# An antibody Fv against a bacterial DUF3892 protein

An arginine, with its long arm and flat, positively charged tip, sits on a loop of our target, a bacterial DUF3892 domain-containing protein. The site also takes in a neighbouring serine and a second, mostly polar loop. Every structure and binding outcome here is a computer prediction, not a measurement.

Target: MRATRIRMKNGCSNSYNALEISEIYIEGCDNPGYYEKGVLHDYVTNNPGSIQVNISPYPNLVPATSSRGEKYVRSEPNDTQHDNLLKLPRG

Starting design: VH: QVQLQQWGAGLLKPSETLSLTCAVYGGPLIGYYWSWIRQPPGKGLEWIGEIDHIGSTNYNPSLKSRVTMSVDTSKNQFSLKVSSVTAADTAVYFCARQPLETDSMDVWGKGTTVTVSS VL: QSVLTQPPSASGTPGQRVSISCSGSSSNIGITGVWWYQQLPGTAPKLLIFGNDKRPSGVPDRFSGSKSGTSASLAISGLRSEDEADYYCAAWDLSLKAVVFGTGTKVTVL

A model of the two together, with the target as the first chain:
Amino acid sequence: MRATRIRMKNGCSNSYNALEISEIYIEGCDNPGYYEKGVLHDYVTNNPGSIQVNISPYPNLVPATSSRGEKYVRSEPNDTQHDNLLKLPRG
Amino acid sequence: QVQLQQWGAGLLKPSETLSLTCAVYGGPLIGYYWSWIRQPPGKGLEWIGEIDHIGSTNYNPSLKSRVTMSVDTSKNQFSLKVSSVTAADTAVYFCARQPLETDSMDVWGKGTTVTVSS
Amino acid sequence: QSVLTQPPSASGTPGQRVSISCSGSSSNIGITGVWWYQQLPGTAPKLLIFGNDKRPSGVPDRFSGSKSGTSASLAISGLRSEDEADYYCAAWDLSLKAVVFGTGTKVTVL
């Protein structure tokens, strides 16, 4: 499956912080659509490597948890300074 | 290369309102909490509260009734007010950048010494 | 009152290892983790460790952090005179919905 778009939290449309993503569009499955980040966090925790971010080099979508316990997702770390998830089209 | 510059009145009488401002250079307000921390002379650190770029606040429960924070996005600044000050509010006050994901304040202002006369 | 407890002081000679403990609870370190500040005299705190054991860029690798249960530790290996400072642990407390700081530890280099 591929992550192809992101929706940001209210007031965060210009943010480059992955914690401020609310939903992510998933393709390559039976029900393509936007999924809440907490749902995707749990899914990729139980299914490592199942979803890639649709921007080269197509990093895995990986689970993360904030210091306050908020579940979210990000691109698997690489040599880039920015998370590829945040480079996806928004809307 | 984000830098914080802070200012405000350093000498107050009891019952006055403390007012401090912090300007953010080299980066946007969005994507972070912006926080105030104080340190009484010879004592430890106390977190006062946080504000985000849209003005949503969260305050230390011990101070909540007297604290107001605000943000001015047009100036890239955030501010602290502490009402009804006493000698117990004498401290060095710091502004800081607080990442949303870690809460570990990674950029600090240089501090403003506030003295409340008794 | 502080939620996180540290020893008030620690000391060592140059080249020694010094460890600073931080005792928290299940509402903070036990769930959310810990980070550490160094405060040199007359200066603002500097982030030394975050995410239990990670060093920001520019922090020497002789500083290390660890966490076990509701407690954490900062270790300074190869102690140097410039390490003489106050050290604070910190965490997010889920019950208070606040950042909490430790009581602070003054490190003296003998």

Binder residues are marked VH or VL and numbered sequentially along each chain; unmarked residues belong to the target. At the start, target Arg68 forms salt bridges with VH Glu50 and VH Asp103 and lies against VH Tyr33 and VL Trp92. The VH loops also reach Ser67 and the stretch from Gly11 to Glu20.

## The rim of the site

Round 1 puts arginine in place of VH Ile30, which rests against Cys12, Asn14 and Ser15. What does this do to the interaction?

Result: It greatly loosens the predicted interaction, so the starting design remains the running best. No reliable pose emerges, but a long, charged side chain may fit poorly here.

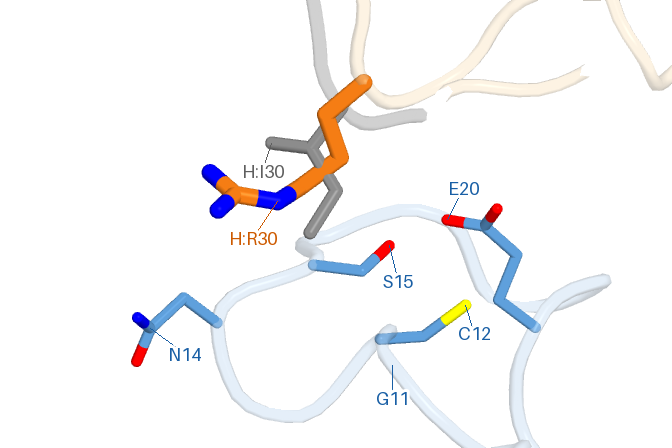
Arginine (orange) in place of VH Ile30 (gray), with target Cys12, Asn14 and Ser15 in blue. Each close-up shows one of several predicted models, with close polar atoms joined by dashes; some don't hold up in repeat predictions, and the text doesn't count them.

Round 2 combines serine in place of VH Ile30, arginine in place of VH Ile54, glutamine in place of VH Glu101 and valine in place of VL Gly33. VH Ile54 grazes Asn10 and Gly11, and VL Gly33 has no steady contact. VH Glu101 hydrogen-bonds to Asn17 and the Ser67 backbone and touches Leu19. Good or bad for binding?

Result: Good, by prediction, and all four mutations carry forward. VH Arg54 bonds to the Asn10 backbone and lies along Gly11 and Cys12. VH Gln101 keeps the glutamate's contacts and adds backbone bonding to Ser67, which VL Val33 now touches, while VH Ser30 only brushes the target. VH Tyr33 also gains a hydrogen bond to Arg68. No single mutation can be given the credit.

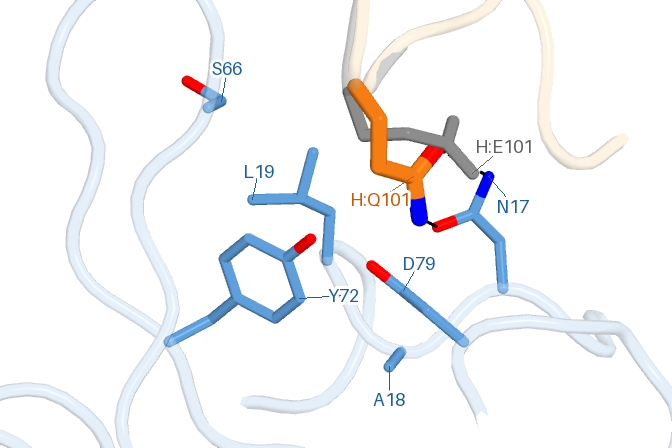
Glutamine in place of VH Glu101, with target Asn17, Leu19 and Tyr72.

Round 3 tries phenylalanine in place of VL Leu94, which scarcely reaches Arg68 from CDR-L3. Where does this variant land relative to the running best?

Result: Above it in predicted binding, so the mutation stays. The ring settles against Arg68, plausibly because aromatic faces suit arginine's flat cation. VL Thr32 gains a hydrogen bond to the Ser67 backbone, while VL Val33 eases off that residue.

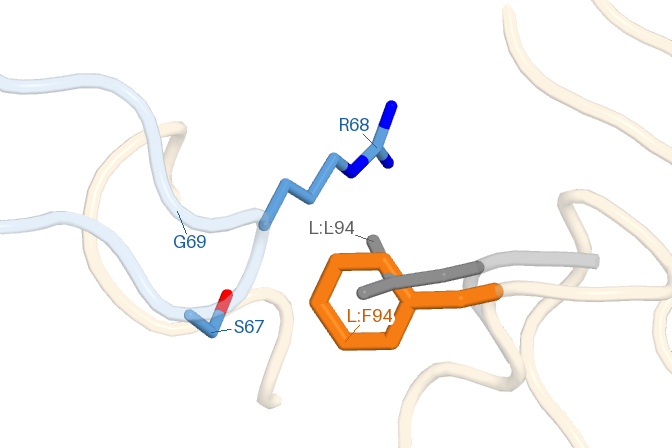
Phenylalanine in place of VL Leu94, with target Ser67, Arg68 and Gly69.

## CDR-H3 and the surroundings of target Arg68

Round 4 brings serine in place of VH Pro28, isoleucine in place of VH Leu100, glutamate in place of VH Gln101 and leucine in place of VL Phe94. The proline has no steady contact, VH Leu100 touches Leu19 and Glu20, and the other two mutations restore starting residues. Would binding get stronger?

Result: No, it is predicted to weaken sharply, and the set is dropped. VH Ile100 adds contact with Asn17, but VH Glu101 loses Leu19, VL Leu94 only skims Arg68, and VH Tyr33 and VL Thr32 lose hydrogen bonds. Any of these changes could contribute.

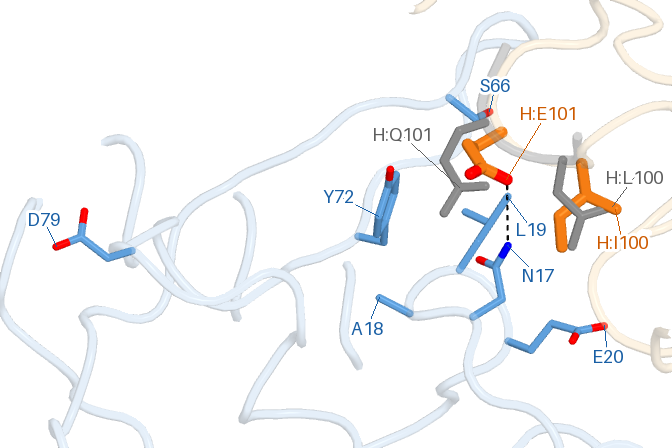
Glutamate in place of VH Gln101 and isoleucine in place of VH Leu100, with target Asn17, Leu19 and Glu20.

Round 5 puts tyrosine in place of VH Asp103, which hydrogen-bonds to Ser67 and pairs with the charge of Arg68. Is binding preserved?

Result: No, modelled binding is greatly reduced, and aspartate stays. The pose is uncertain, but a bulky, neutral ring cannot form the salt bridge, which probably matters.

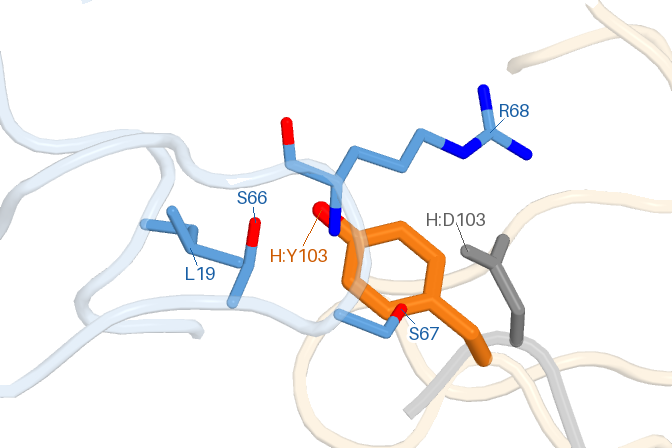
Tyrosine in place of VH Asp103, laid onto the earlier pose, with target Ser67 and Arg68.

Round 6 tests tyrosine in place of VH Gly31, arginine in place of VH Tyr33, histidine in place of VL Thr32 and glutamate in place of VL Trp92. The glycine's backbone bonds to Asn17 and Glu20, the threonine bonds to Ser67, and both original aromatics flank Arg68. What happens to the interaction?

Result: It loosens drastically in the prediction, and nothing is kept. Without a dependable pose the cause is unclear, though a positive charge beside Arg68 could repel it.

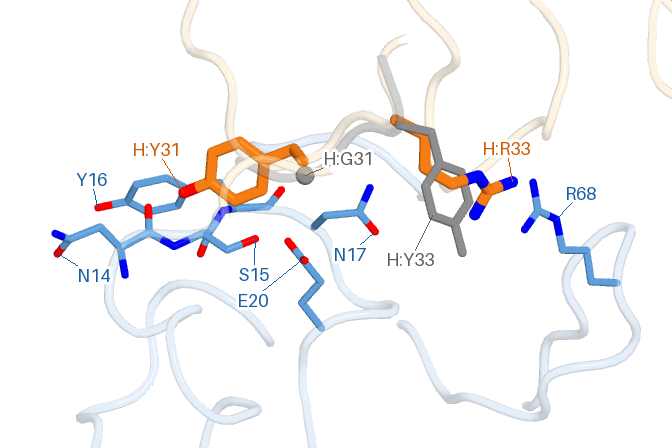
Tyrosine in place of VH Gly31 and arginine in place of VH Tyr33, laid onto the earlier pose, with target Asn17, Glu20 and Arg68.

Round 7 tries tryptophan in place of VH Gln101, which links Asn17, Leu19 and Ser67. Good or bad for binding?

Result: Very bad, as computed, so glutamine remains. The complex cannot be placed reliably. The large ring may not fit where a slender, polar side chain sat between the target's loops.

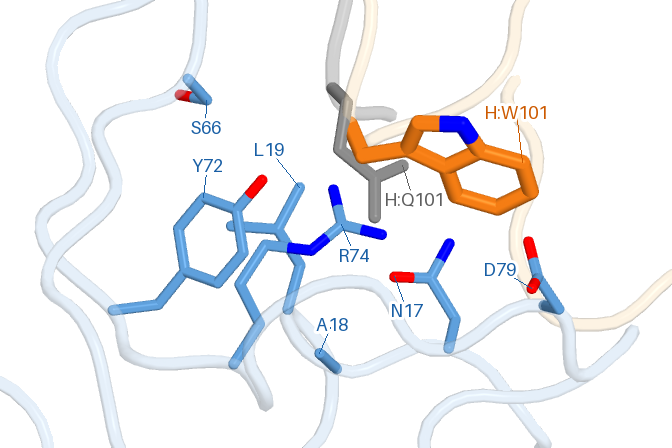
Tryptophan in place of VH Gln101, with target Asn17, Leu19 and Tyr72.

Round 8 puts arginine in place of VL Phe94, the ring against Arg68. Where does this land relative to the running best?

Result: Below it in predicted binding, so phenylalanine stays. VL Arg94 hardly meets Arg68, and VH Asp103 and VL Thr32 lose their hydrogen bonds to Ser67. Like leucine, arginine seems a poorer partner than a ring, and it may add charge repulsion.

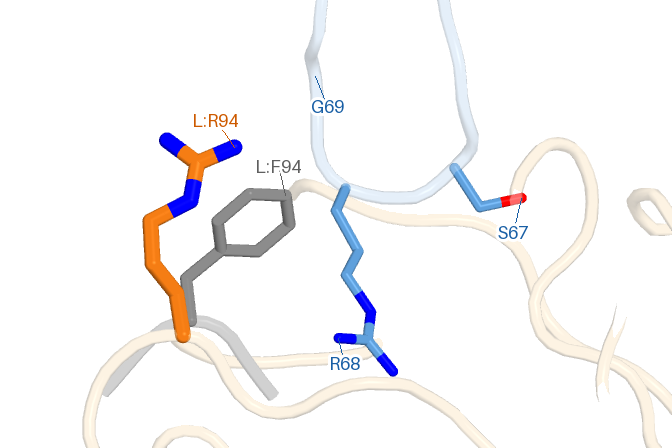
Arginine in place of VL Phe94, with target Ser67, Arg68 and Gly69.

## Backbone contacts along both target loops

Round 9 tries arginine in place of VH Gly31, whose backbone bonds to Asn17 and Glu20. Would binding get stronger?

Result: No, it is expected to weaken greatly, and glycine stays. No trustworthy pose results; perhaps this part of CDR-H1 lies too close to the target for a large side chain.

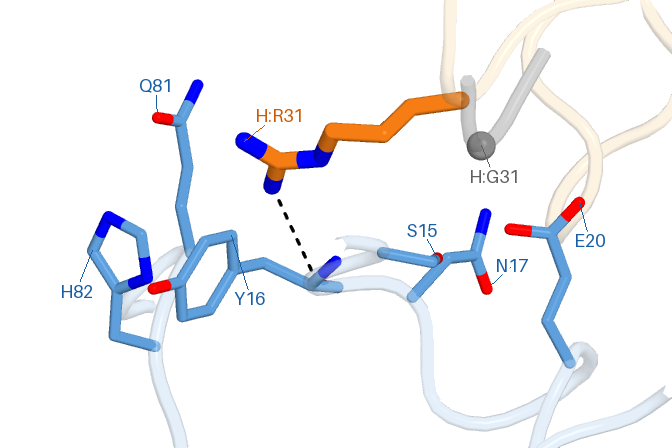
Arginine in place of VH Gly31, with target Ser15, Tyr16, Asn17 and Glu20.

Round 10 combines isoleucine in place of VH Ser30, proline in place of VH Tyr33, phenylalanine in place of VL Trp92 and serine in place of VL Phe94. VH Ser30 now rests on Ser15, and the three original aromatics surround Arg68. Is binding preserved?

Result: No, predicted binding falls steeply, and the set is discarded. The pose is unresolved, but shrinking the aromatic surface around Arg68 is a plausible cause.

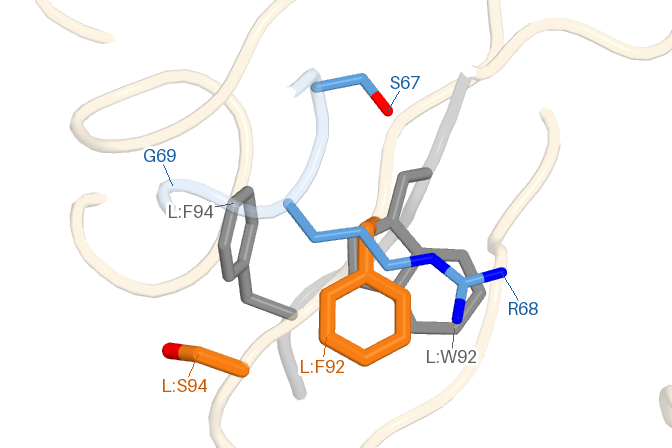
Phenylalanine in place of VL Trp92 and serine in place of VL Phe94, with target Ser67 and Arg68.

Round 11 puts leucine in place of VH Thr102, whose backbone bonds to Ser67. What does this do to the interaction?

Result: It loosens the modelled interaction severely, so threonine remains. Leucine only grazes Ser67, and both VH Gln101 and VH Asp103 lose their hydrogen bonds to that serine. Threonine may therefore shape the loop: a side chain can matter even when the backbone makes the contact.

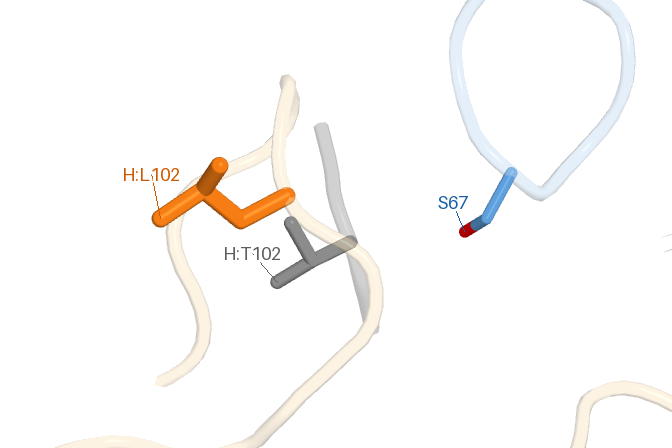
Leucine in place of VH Thr102, with target Ser67.

Round 12 tests glycine in place of VH Arg54, which reaches from CDR-H2 to Asn10, Gly11 and Cys12. Good or bad for binding?

Result: Very bad in the prediction, and arginine is retained. Glycine makes no lasting contact, and VH Asp103 loses its hydrogen bond to Ser67. Engaging this edge of the site probably takes a long side chain.

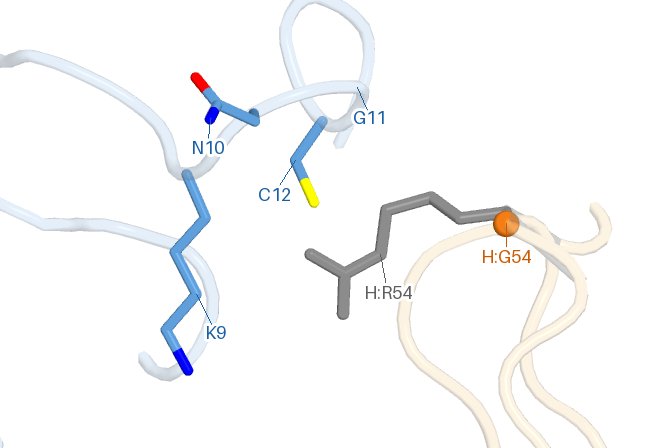
Glycine in place of VH Arg54, with target Asn10, Gly11 and Cys12.

Round 13 tries methionine in place of VH Gly31, the backbone partner of Asn17 and Glu20. Where does this variant land?

Result: Far below the running best in predicted binding, so it is dropped. Methionine touches Ser15, Tyr16 and Asn17 and keeps the backbone bond to Asn17, but loses the one to Glu20. Its bulk may displace the backbone, costing more than the new packing returns.

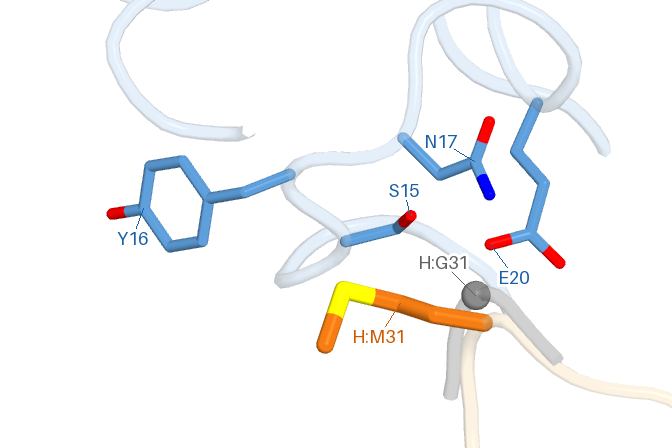
Methionine in place of VH Gly31, with target Ser15, Tyr16, Asn17 and Glu20.

Round 14 brings leucine in place of VH Gly31, aspartate in place of VH Tyr33, and asparagine in place of both VH Arg54 and VL Val33. In order, the old residues meet Asn17 and Glu20, Arg68, Asn10 through Cys12, and, faintly, Ser67. Would binding get stronger?

Result: No, computed binding is far weaker, and the running best stands. There is no reliable pose to inspect, though replacing VH Gly31 or VH Arg54 alone has already proved costly in the predictions.

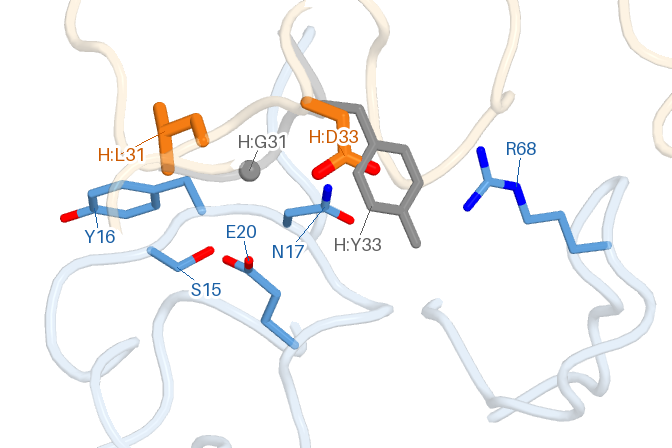
Leucine in place of VH Gly31 and aspartate in place of VH Tyr33, with target Asn17, Glu20 and Arg68.

## Along CDR-H3 and its neighbours

Round 15 combines arginine in place of VH Gly31, tyrosine in place of VH Asp103, leucine in place of VL Trp92 and glutamate in place of VL Phe94. The glycine bonds to Asn17 and Glu20, and the others all contact Arg68. Is binding preserved?

Result: No, it is predicted to be greatly reduced, and none is kept. The pose is uncertain. Each VH mutation is damaging alone, so we learn little about the VL pair.

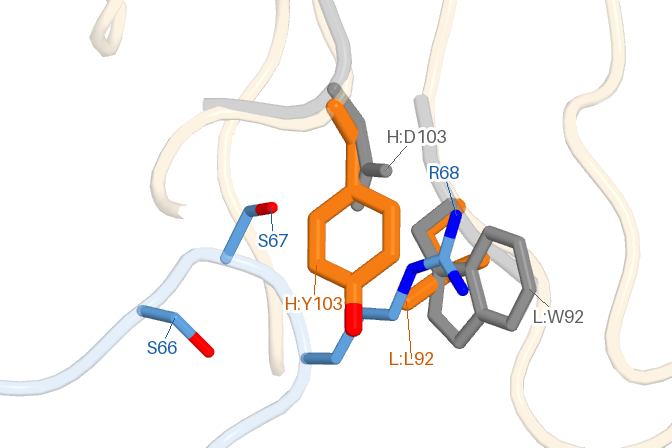
Tyrosine in place of VH Asp103 and leucine in place of VL Trp92, laid onto the earlier pose, with target Ser67 and Arg68.

Round 16 puts isoleucine in place of both VH Tyr33 and VH Thr102, phenylalanine in place of VH Leu100 and leucine in place of VH Gln101. The tyrosine holds Arg68, while the CDR-H3 residues span Asn17, Leu19, Glu20 and Ser67. What happens to the interaction?

Result: The predicted interaction loosens greatly, and the set is rejected. No firm pose emerges, but these nonpolar side chains cannot replace the hydrogen bonds of tyrosine and glutamine, which may contribute.

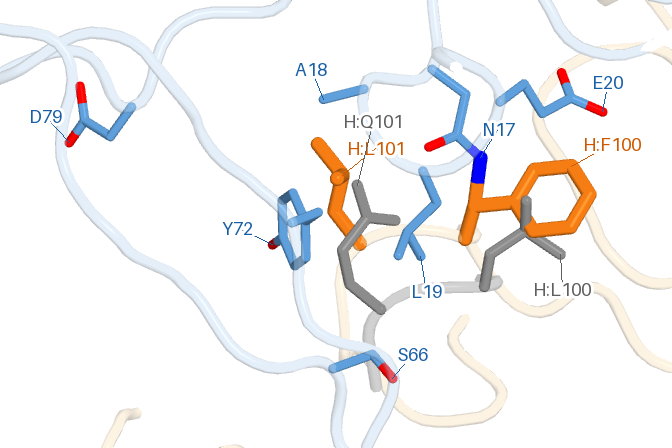
Leucine in place of VH Gln101 and phenylalanine in place of VH Leu100, with target Asn17, Leu19 and Glu20.

Round 17 tries isoleucine in place of VH Pro99, a CDR-H3 residue with no steady target contact. Good or bad for binding?

Result: Good, by prediction, and the mutation is kept. Isoleucine makes no steady contact either, yet VH Asp103 gains backbone bonding and packing with Ser67, and VL Val33 rests against that serine again. The effect appears indirect: removing proline's backbone constraint may let the loop settle better.

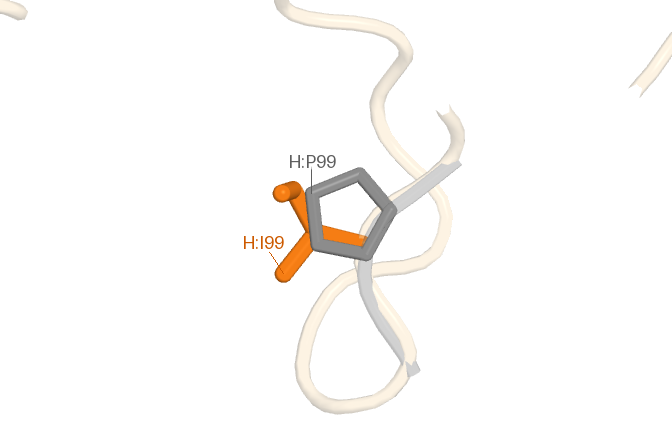
Isoleucine in place of VH Pro99, with no target residue close enough to draw.

## The whole interface

The round 17 design is the overall best, with predicted binding far better than at the start and a confidently modelled interface. It carries VH Ser30, VH Arg54, VH Ile99, VH Gln101, VL Val33 and VL Phe94.

Final design: VH: QVQLQQWGAGLLKPSETLSLTCAVYGGPLSGYYWSWIRQPPGKGLEWIGEIDHRGSTNYNPSLKSRVTMSVDTSKNQFSLKVSSVTAADTAVYFCARQILQTDSMDVWGKGTTVTVSS VL: QSVLTQPPSASGTPGQRVSISCSGSSSNIGITVVWWYQQLPGTAPKLLIFGNDKRPSGVPDRFSGSKSGTSASLAISGLRSEDEADYYCAAWDFSLKAVVFGTGTKVTVL

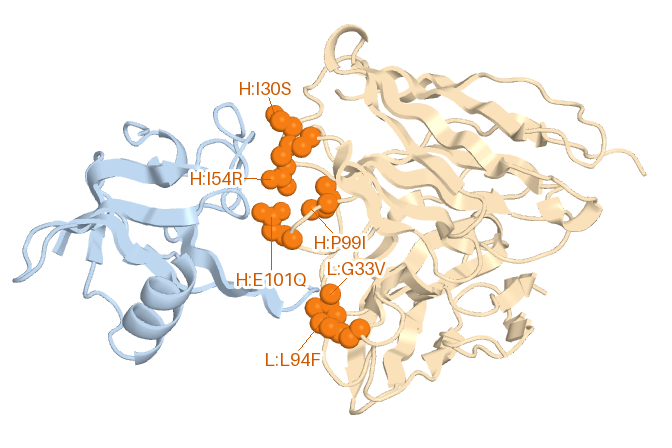
The final complex, with the target pale blue, the binder pale orange and side chains that differ from the start as orange spheres.

The predictions favor surrounding target Arg68 with acids and aromatics: VH Glu50 and VH Asp103 for salt bridges, and VH Tyr33, VL Trp92 and VL Phe94 for packing. At Ser67, they favor hydrogen bonds from VH Gln101, VH Thr102, VH Asp103 and VL Thr32, apparently helped by isoleucine rather than proline at VH 99.

Along the other target loop, they favor glycine at VH 31, whose backbone meets Asn17 and Glu20, and a long hydrogen-bond donor at VH 54. VH His53 bonds to the Gly11 backbone, VH Leu100 covers Leu19 and Glu20, and a slender polar side chain at VH 101 reaches Asn17. The separate benefits of VH Ser30, VH Gln101 and VL Val33 over the starting residues remain untested.

The predictions argue against bulk at VH 31, large rings at VH 101 or VH 103, leucine at VH 102, glycine at VH 54, and arginine at VH 30 or VL 94. They favor extra packing only where the existing hydrogen bonds and salt bridges survive.